User: What is the target, and where does the nanobody sit on it?

Expert: It is phosphoribosyl-AMP cyclohydrolase from Tractidigestivibacter sp., possibly a single domain of it. The site combines a strand with neighbouring loops and a helix.

User: Here are the starting sequences, each numbered sequentially rather than by an antibody scheme.

Target: MSHSDAQYTYSGERPSPVSLPDARIRFDERGLVPVVVQQSGTGEVLMVAWSNREALERTIRTRTSWFWSRSRKEFWNKGATSGNVQQVRHVLVDCDADAIVYVVDSPGPACHTGHRSCFFREVPLA

Nanobody: QVQLQESGGGLVQPGGSLRLSCAASGLTFSILATGWFRQAPGKEREFVAMINRKGTYTDYADSVKGRFTISRDNGKNTVYLQMDSLKPEDTAVYYCAALRDGDRGVSNPANYDSWGQGTQVTVSS

Backbone model:
Amino acid sequence: MSHSDAQYTYSGERPSPVSLPDARIRFDERGLVPVVVQQSGTGEVLMVAWSNREALERTIRTRTSWFWSRSRKEFWNKGATSGNVQQVRHVLVDCDADAIVYVVDSPGPACHTGHRSCFFREVPLA
Amino acid sequence: QVQLQESGGGLVQPGGSLRLSCAASGLTFSILATGWFRQAPGKEREFVAMINRKGTYTDYADSVKGRFTISRDNGKNTVYLQMDSLKPEDTAVYYCAALRDGDRGVSNPANYDSWGQGTQVTVSS
């Protein structure tokens, strides 16, 4: 078993391991949890989407990122059509267990606009 | 405009094999993925398999994993479904379909824009 020693937290601190049941993920009233997708190595935030329990389980089993579309009410696997499948290296749970990070190797654009990241627009600060 | 034409259906005994073909014409560059679906009488159309345009990603329904293989011929705009170890429950009309929007569920028939007219596969002893 090999994993990249690439820093995926800014502190360099290794996250504490937890089993999925013991993480006690707090899904919202629609059975969803937000997922932030982050590029391994650089830490760049690529996109945000939502997952239900089954999509999270599929992600862990397949090591590819699965989501639940709120509007289409369907599972989807990021990159399945483009070939730019996100290879999930780590699944991180926040301290309140109500948000998740997938740390991924993303081989191409994560945004349907063609941008590397969906966060390509900036609201200026005052 | 994308047109799809299935071929290769027929009558086969249980345990037999068939190879379905899906030939695409028209604006084939717009196709991001090709899927196979099937529909038995009185049932909803169900996902069988998909392959993306590049041939780098495939997915299968659990009921056909290990028995069916989807592939593509890069030079002919044709996708194939090799169906081995056929069972009576595989009896259905098989449709190929083209998906032209990214980041959609590939197993959801509502996401596919263009459909062939179908080819009958009958598995009976």

How do they meet?

Expert: The nanobody's CDR2 lies against a target loop around Ala80 and Thr81, while CDR3 reaches target Arg72, Glu74, Trp76 and Lys78. All structures and changes in binding here are computed, and none is confirmed by measurement.

User: What happens with p.Asn52Phe, p.Tyr57His and p.Gly105Ile?

Expert: This trial comes out far behind the start in the prediction. Originally, Asn52 rests on target Thr81, Tyr57 hydrogen-bonds to target Asn77, and Gly105's backbone bonds to target Glu74. The variant has no reliable pose, so crowding by the larger Phe and Ile is only a guess.

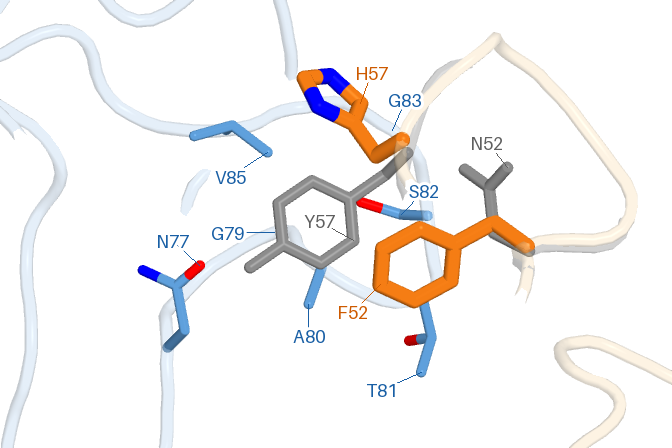
Mutations p.Tyr57His and p.Asn52Phe overlaid on the earlier pose near target Asn77 and Thr81, with old side chains gray, new ones orange and target residues blue. Here and below, any dashes link polar atoms that lie close in one sampled model; some don't hold up in repeat predictions, and the text doesn't count them.

User: And p.Asp103Gly with p.Asn108Tyr?

Expert: Predicted binding is greatly reduced. In CDR3, Asp103 forms a salt bridge with target Lys78, and Asn108 hydrogen-bonds to target Glu74. Losing these polar partners may matter, but the variant cannot be placed with confidence.

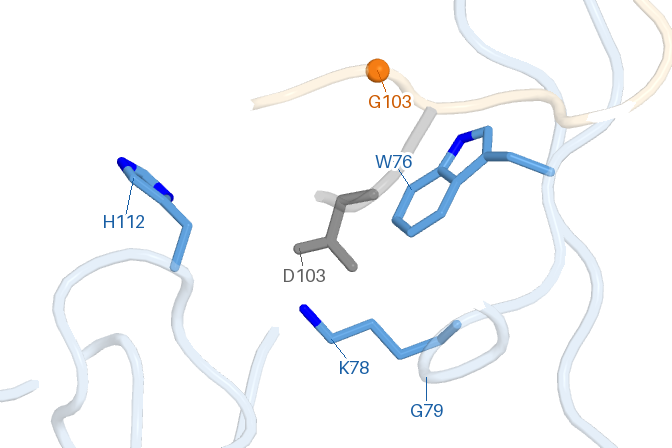
Mutation p.Asp103Gly overlaid on the earlier pose near target Trp76 and Lys78.

User: What about p.Asp59Tyr with p.Arg104Asn?

Expert: The pair is expected to enhance affinity and becomes the best design so far. In CDR2, Asp59 only grazes target Trp66, whereas Tyr59 lies against it and target Thr62. In CDR3, Arg104 sits beside target Arg72, positive against positive; Asn104 instead nestles along target Trp76 to Lys78 and hydrogen-bonds to the backbone of Asn77 and Ala80. Nanobody Asp62 also gains a salt bridge with target Arg61, though Asp103 loses some contacts. Aromatic packing and relief of repulsion could both contribute.

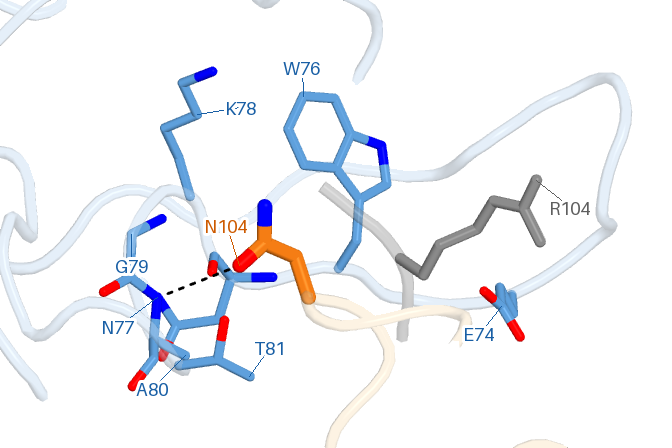
Mutation p.Arg104Asn beside target Trp76, Asn77, Lys78 and Ala80.

User: How do p.Leu32Lys, p.Gly105Ala and p.Ala110Ser fare on that background?

Expert: They come out ahead in the prediction and are carried forward. Ala105's methyl rests on target Glu74, which Gly105 by now only brushes. CDR1's Lys32 touches target Thr81 as leucine does, and position 110 makes no lasting contact either way. A snugger CDR3 is plausible, but no mutation is isolated.

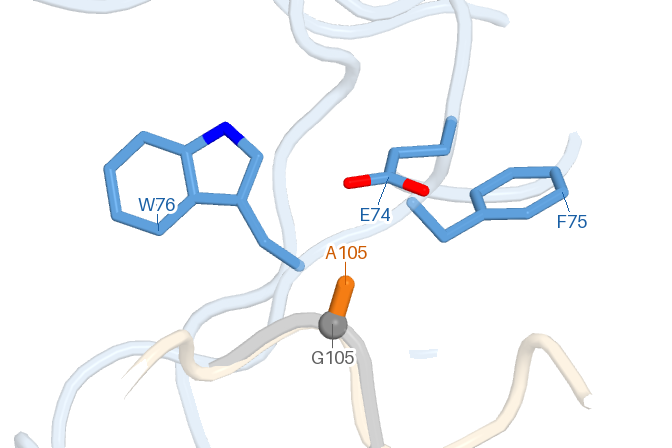
Mutation p.Gly105Ala beside target Glu74, Phe75 and Trp76.

User: What do p.Tyr57Arg and p.Tyr59Asp do?

Expert: They are predicted to be highly damaging against the best design so far, and no dependable pose emerges. Tyr57 covers target Thr64, Asn77, Ala80 and Val85, and Tyr59 covers target Thr62 and Trp66. Charged side chains probably suit this uncharged surface poorly.

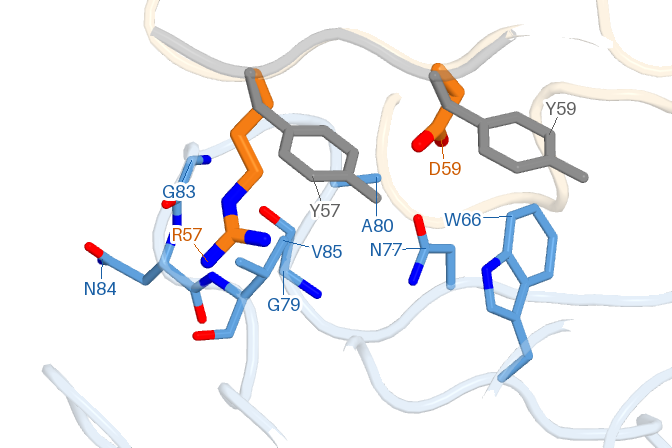
Mutations p.Tyr57Arg and p.Tyr59Asp overlaid on the earlier pose near target Trp66, Asn77 and Val85.

User: And p.Arg100Phe with p.Ser107Leu?

Expert: Predicted binding is improved, making this the best design so far. In CDR3, Ser107's hydrogen bond to target Arg58 gives way to Leu107 lying against target Trp66 and Phe75, plausibly burying hydrophobic surface. Neither residue at 100 holds a steady contact, though an indirect effect is possible. Nanobody Lys32 and Tyr57 lose touch with target Thr81 and Thr64, respectively.

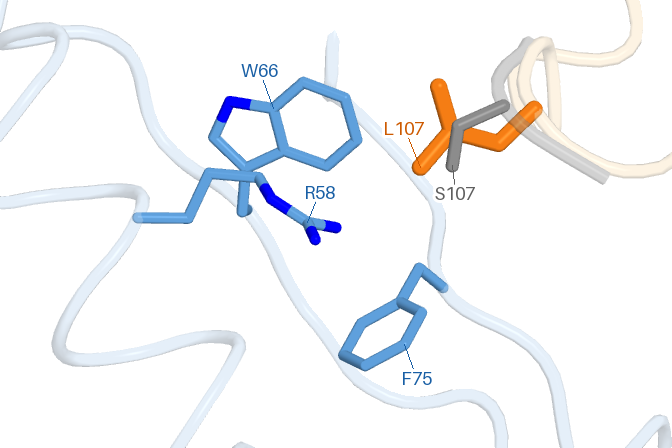
Mutation p.Ser107Leu beside target Arg58, Trp66 and Phe75.

User: What about p.Lys54Arg, p.Tyr59Asp and p.Asn104Ala?

Expert: This trial falls far behind in the prediction, with no trustworthy pose. CDR2's Lys54 hardly reaches target Ser82, so the likelier costs are Tyr59's ring on target Trp66 and Asn104's side-chain hydrogen bonds around target Ala80 and Thr81, which alanine cannot make.

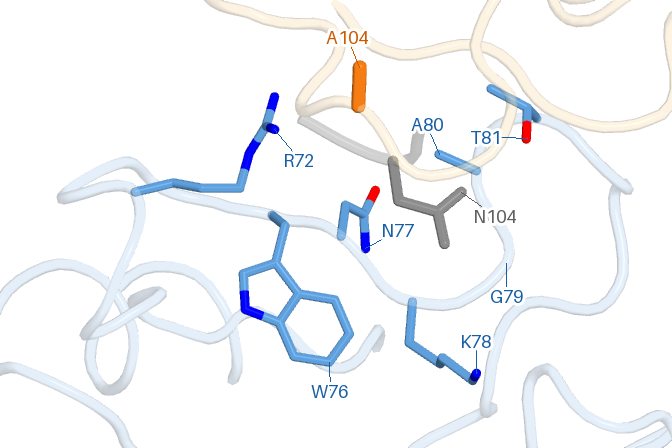
Mutation p.Asn104Ala overlaid on the earlier pose near target Asn77, Ala80 and Thr81.

User: And p.Tyr57Val, p.Tyr59Asp and p.Asn104Gly?

Expert: These are expected to reduce affinity sharply. Val57 still touches target Ala80 and Val85 but loses the hydrogen bond to Asn77. Asp59 scarcely meets target Trp66, and Gly104 keeps only its backbone bond to target Asn77. The smaller residues apparently leave the site underfilled.

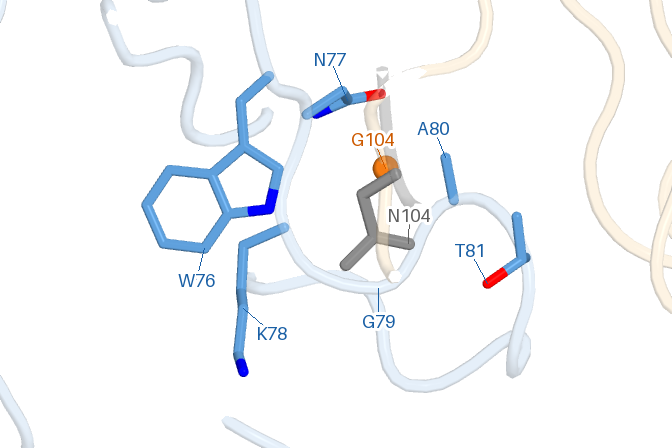
Mutation p.Asn104Gly beside target Asn77, Ala80 and Thr81.

User: How about p.Asn104Asp with p.Ala105Pro?

Expert: Predicted binding is reduced. Asp104 keeps much of asparagine's hydrogen bonding to the target loop, though it leaves Trp76, and Pro105 rests on target Glu74 as alanine does. The contacts don't explain the loss well; burying a charge or constraining CDR3 with proline might.

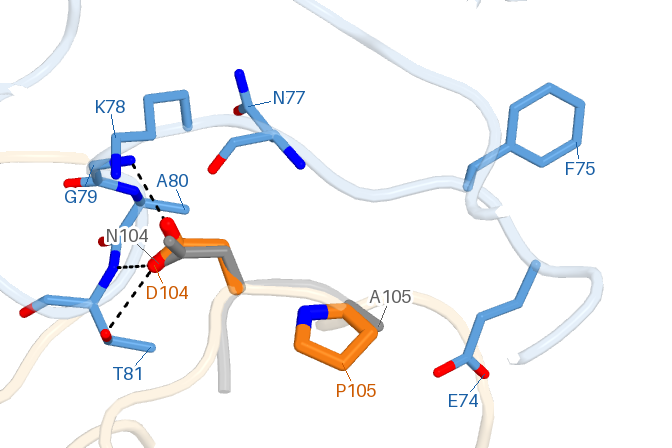
Mutations p.Asn104Asp and p.Ala105Pro beside target Glu74, Asn77 and Thr81.

User: What of p.Tyr59Asp and p.Asn104Gly on their own?

Expert: The pair is predicted to be very damaging, even with Tyr57 intact. Position 59 loses its hydrogen bond to target Arg58 and most contact with Trp66, while Gly104 again retains just the backbone bond to target Asn77. Nanobody Asp103 switches its salt bridge from target Arg72 to Lys78, which apparently does not compensate.

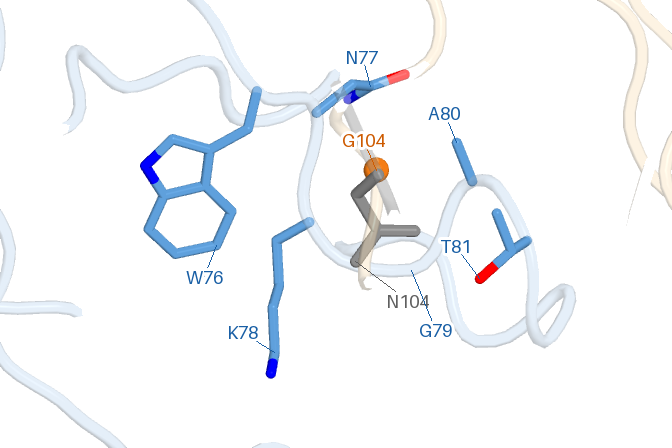
Mutation p.Asn104Gly beside target Trp76, Asn77 and Lys78.

User: And p.Met50Asp with p.Tyr57Arg?

Expert: A large drop in affinity is predicted, and the pose is uncertain. Met50, in CDR2, only skims target Ala80, while Tyr57 lies on target Ala80 and Val85. New charges beside this nonpolar patch may be costly, though Asp50 could also disturb the nanobody itself.

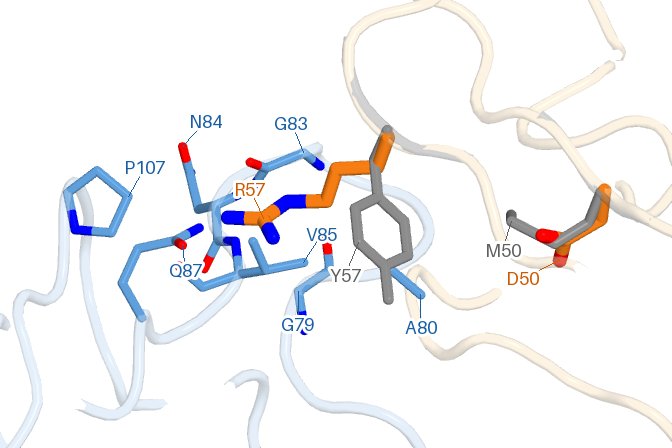
Mutations p.Tyr57Arg and p.Met50Asp overlaid on the earlier pose near target Ala80 and Val85.

User: What about p.Asp103Asn with p.Asn111Trp?

Expert: They come out behind in the prediction. Neutral Asn103 escapes the like charge of target Glu74 but forfeits the salt bridge with Arg72. In CDR3, Trp111 leans on both target residues, keeping Asn111's hydrogen bond to Glu74 but not to Arg72. Added packing seemingly fails to replace the polar links to that arginine.

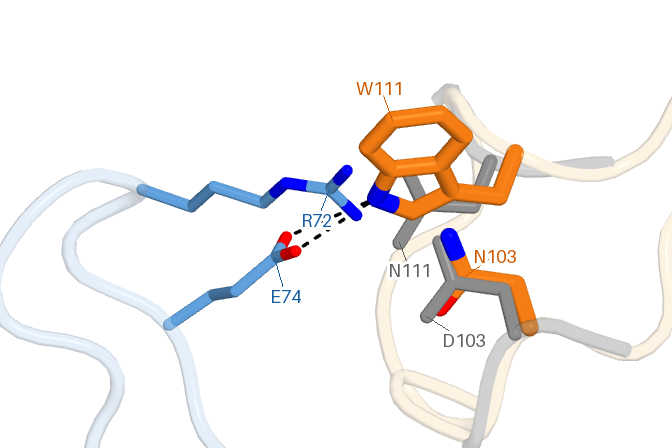
Mutations p.Asn111Trp and p.Asp103Asn beside target Arg72 and Glu74.

User: And p.Tyr59Asp with p.Asn104Arg?

Expert: Restoring these starting residues greatly reduces predicted binding. Asp59 makes only glancing contact with target Arg58 and Trp66. Arg104 abandons the target loop and returns beside the like charge of target Arg72, and nanobody Asp62 and Asp103 lose their salt bridges. This supports the earlier gain from the pair without separating its members.

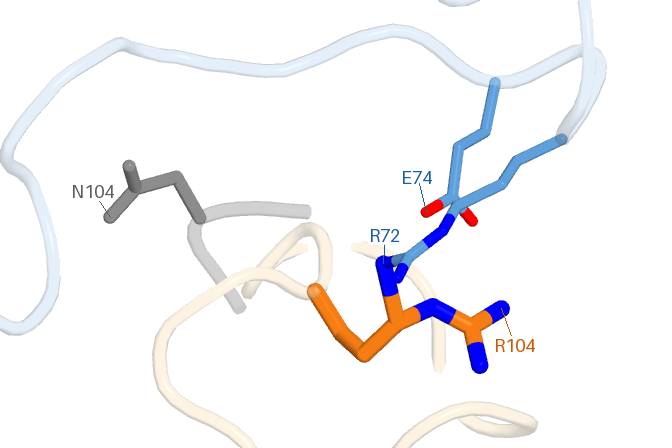
Mutation p.Asn104Arg near target Arg72 and Glu74, with the old binder overlaid on the new pose.

User: How do p.Asn52Thr, p.Tyr57Phe and p.Asn111Asp fare?

Expert: They are expected to reduce affinity substantially, and no convincing pose is found. Asn52 hydrogen-bonds to target Thr81's backbone, Tyr57 to target Asn77, and Asn111 to target Arg72 and Glu74. Threonine is shorter, phenylalanine lacks the hydroxyl, and aspartate could repel Glu74, so any of them might be responsible.

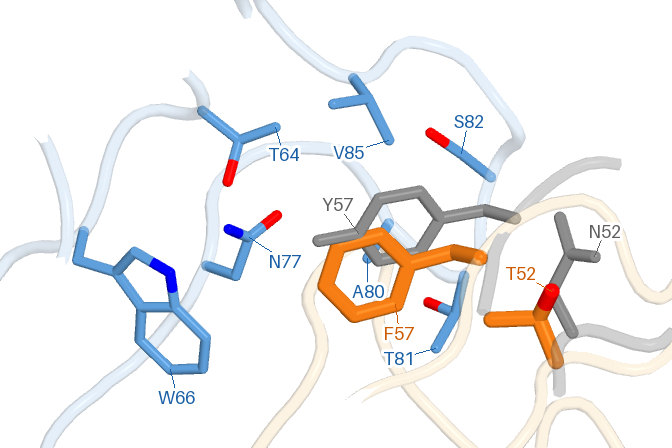
Mutations p.Tyr57Phe and p.Asn52Thr near target Asn77, Ala80 and Thr81.

User: What about p.Tyr57Asn with p.Asn108Lys?

Expert: The prediction puts this trial far behind. Asn57 bonds to target Ala80's backbone but loses the ring's packing, and nanobody Tyr59 swaps its bond to target Arg58 for one to Asn77. Lys108 touches target Glu74 without Asn108's hydrogen bond or a salt bridge, suggesting that opposite charge is not enough without suitable geometry.

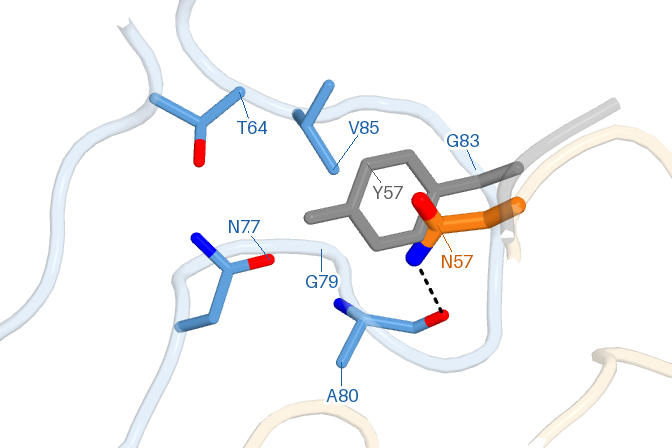
Mutation p.Tyr57Asn beside target Asn77, Ala80 and Val85.

User: And p.Asn104Tyr, p.Asn108Asp and p.Asn111Thr?

Expert: Together they are predicted to be severely damaging. Tyr104 lies on target Arg72 and Trp76 without the loop hydrogen bonds, perhaps being too bulky. Asp108 loses contact with target Glu74, plausibly through repulsion, and Thr111 touches that glutamate without bonding. Nanobody Asp101 takes over Asp103's salt bridge with target Arg72, apparently to little benefit.

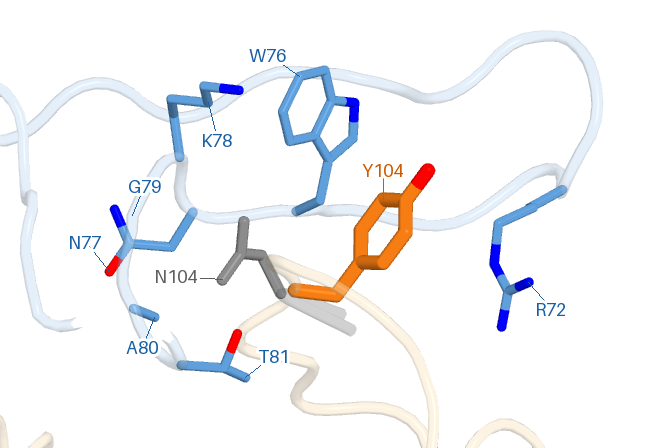
Mutation p.Asn104Tyr beside target Arg72, Trp76 and Asn77.

User: What do p.Asn52Asp, p.Asp103His and p.Ala105Lys do?

Expert: Predicted binding is much reduced, and the variant has no credible placement. Aspartate cannot donate Asn52's hydrogen bond to target Thr81's backbone, histidine lacks Asp103's attraction to target Arg72, and lysine may crowd Ala105's spot against target Glu74. These remain inferences.

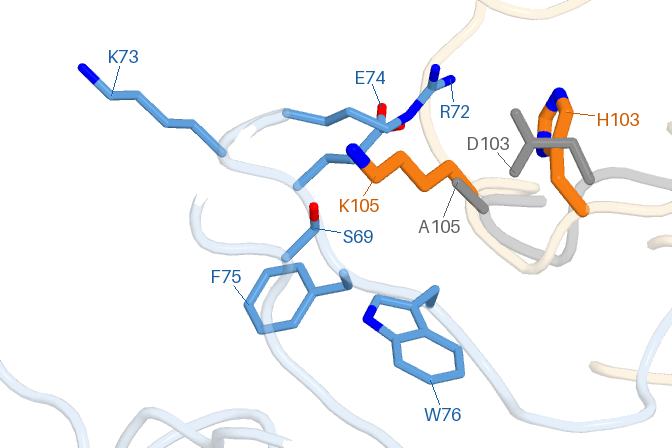
Mutations p.Asp103His and p.Ala105Lys overlaid on the earlier pose near target Arg72 and Glu74.

User: Which design is best overall?

Expert: The one carrying p.Leu32Lys, p.Asp59Tyr, p.Arg100Phe, p.Arg104Asn, p.Gly105Ala, p.Ser107Leu and p.Ala110Ser. It comes out far ahead of the start in the prediction, with a confidently modelled interface.

Its sequence is: QVQLQESGGGLVQPGGSLRLSCAASGLTFSIKATGWFRQAPGKEREFVAMINRKGTYTYYADSVKGRFTISRDNGKNTVYLQMDSLKPEDTAVYYCAALFDGDNAVLNPSNYDSWGQGTQVTVSS

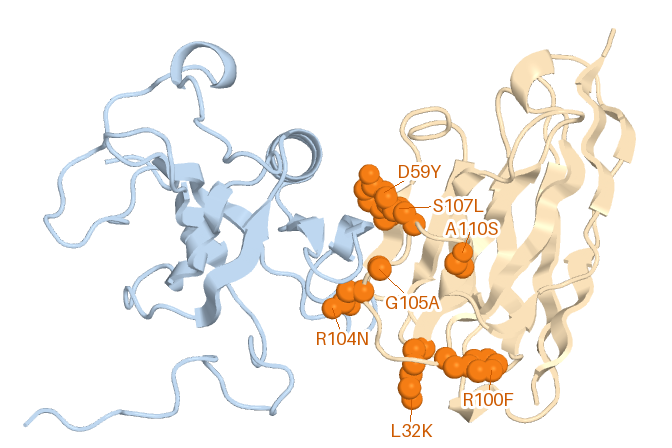
The final complex, with the target pale blue, the nanobody pale orange and side chains differing from the start as orange spheres.

User: So what does this target want from a binder?

Expert: The predictions favor a compact, neutral amide at nanobody position 104, hydrogen-bonding into the target's Asn77 to Thr81 stretch, with Asn52 also holding Thr81. They favor Tyr59 and Leu107 over the target's aromatic patch at Trp66 and Phe75, and Tyr57 covering target Ala80 and Val85 while bonding to Asn77.

Around target Arg72 and Glu74, they favor the nanobody's acidic Asp103, small Ala105 and hydrogen-bonding Asn108 and Asn111. Nanobody Asp62, in the framework, adds a salt bridge to target Arg61.

They disfavor replacing either tyrosine with small or charged residues, putting charge, bulk or a minimal side chain at 104, and giving up the polar links to target Arg72 and Glu74. Every trial combines mutations, so these preferences are firmer as a pattern than at any single position.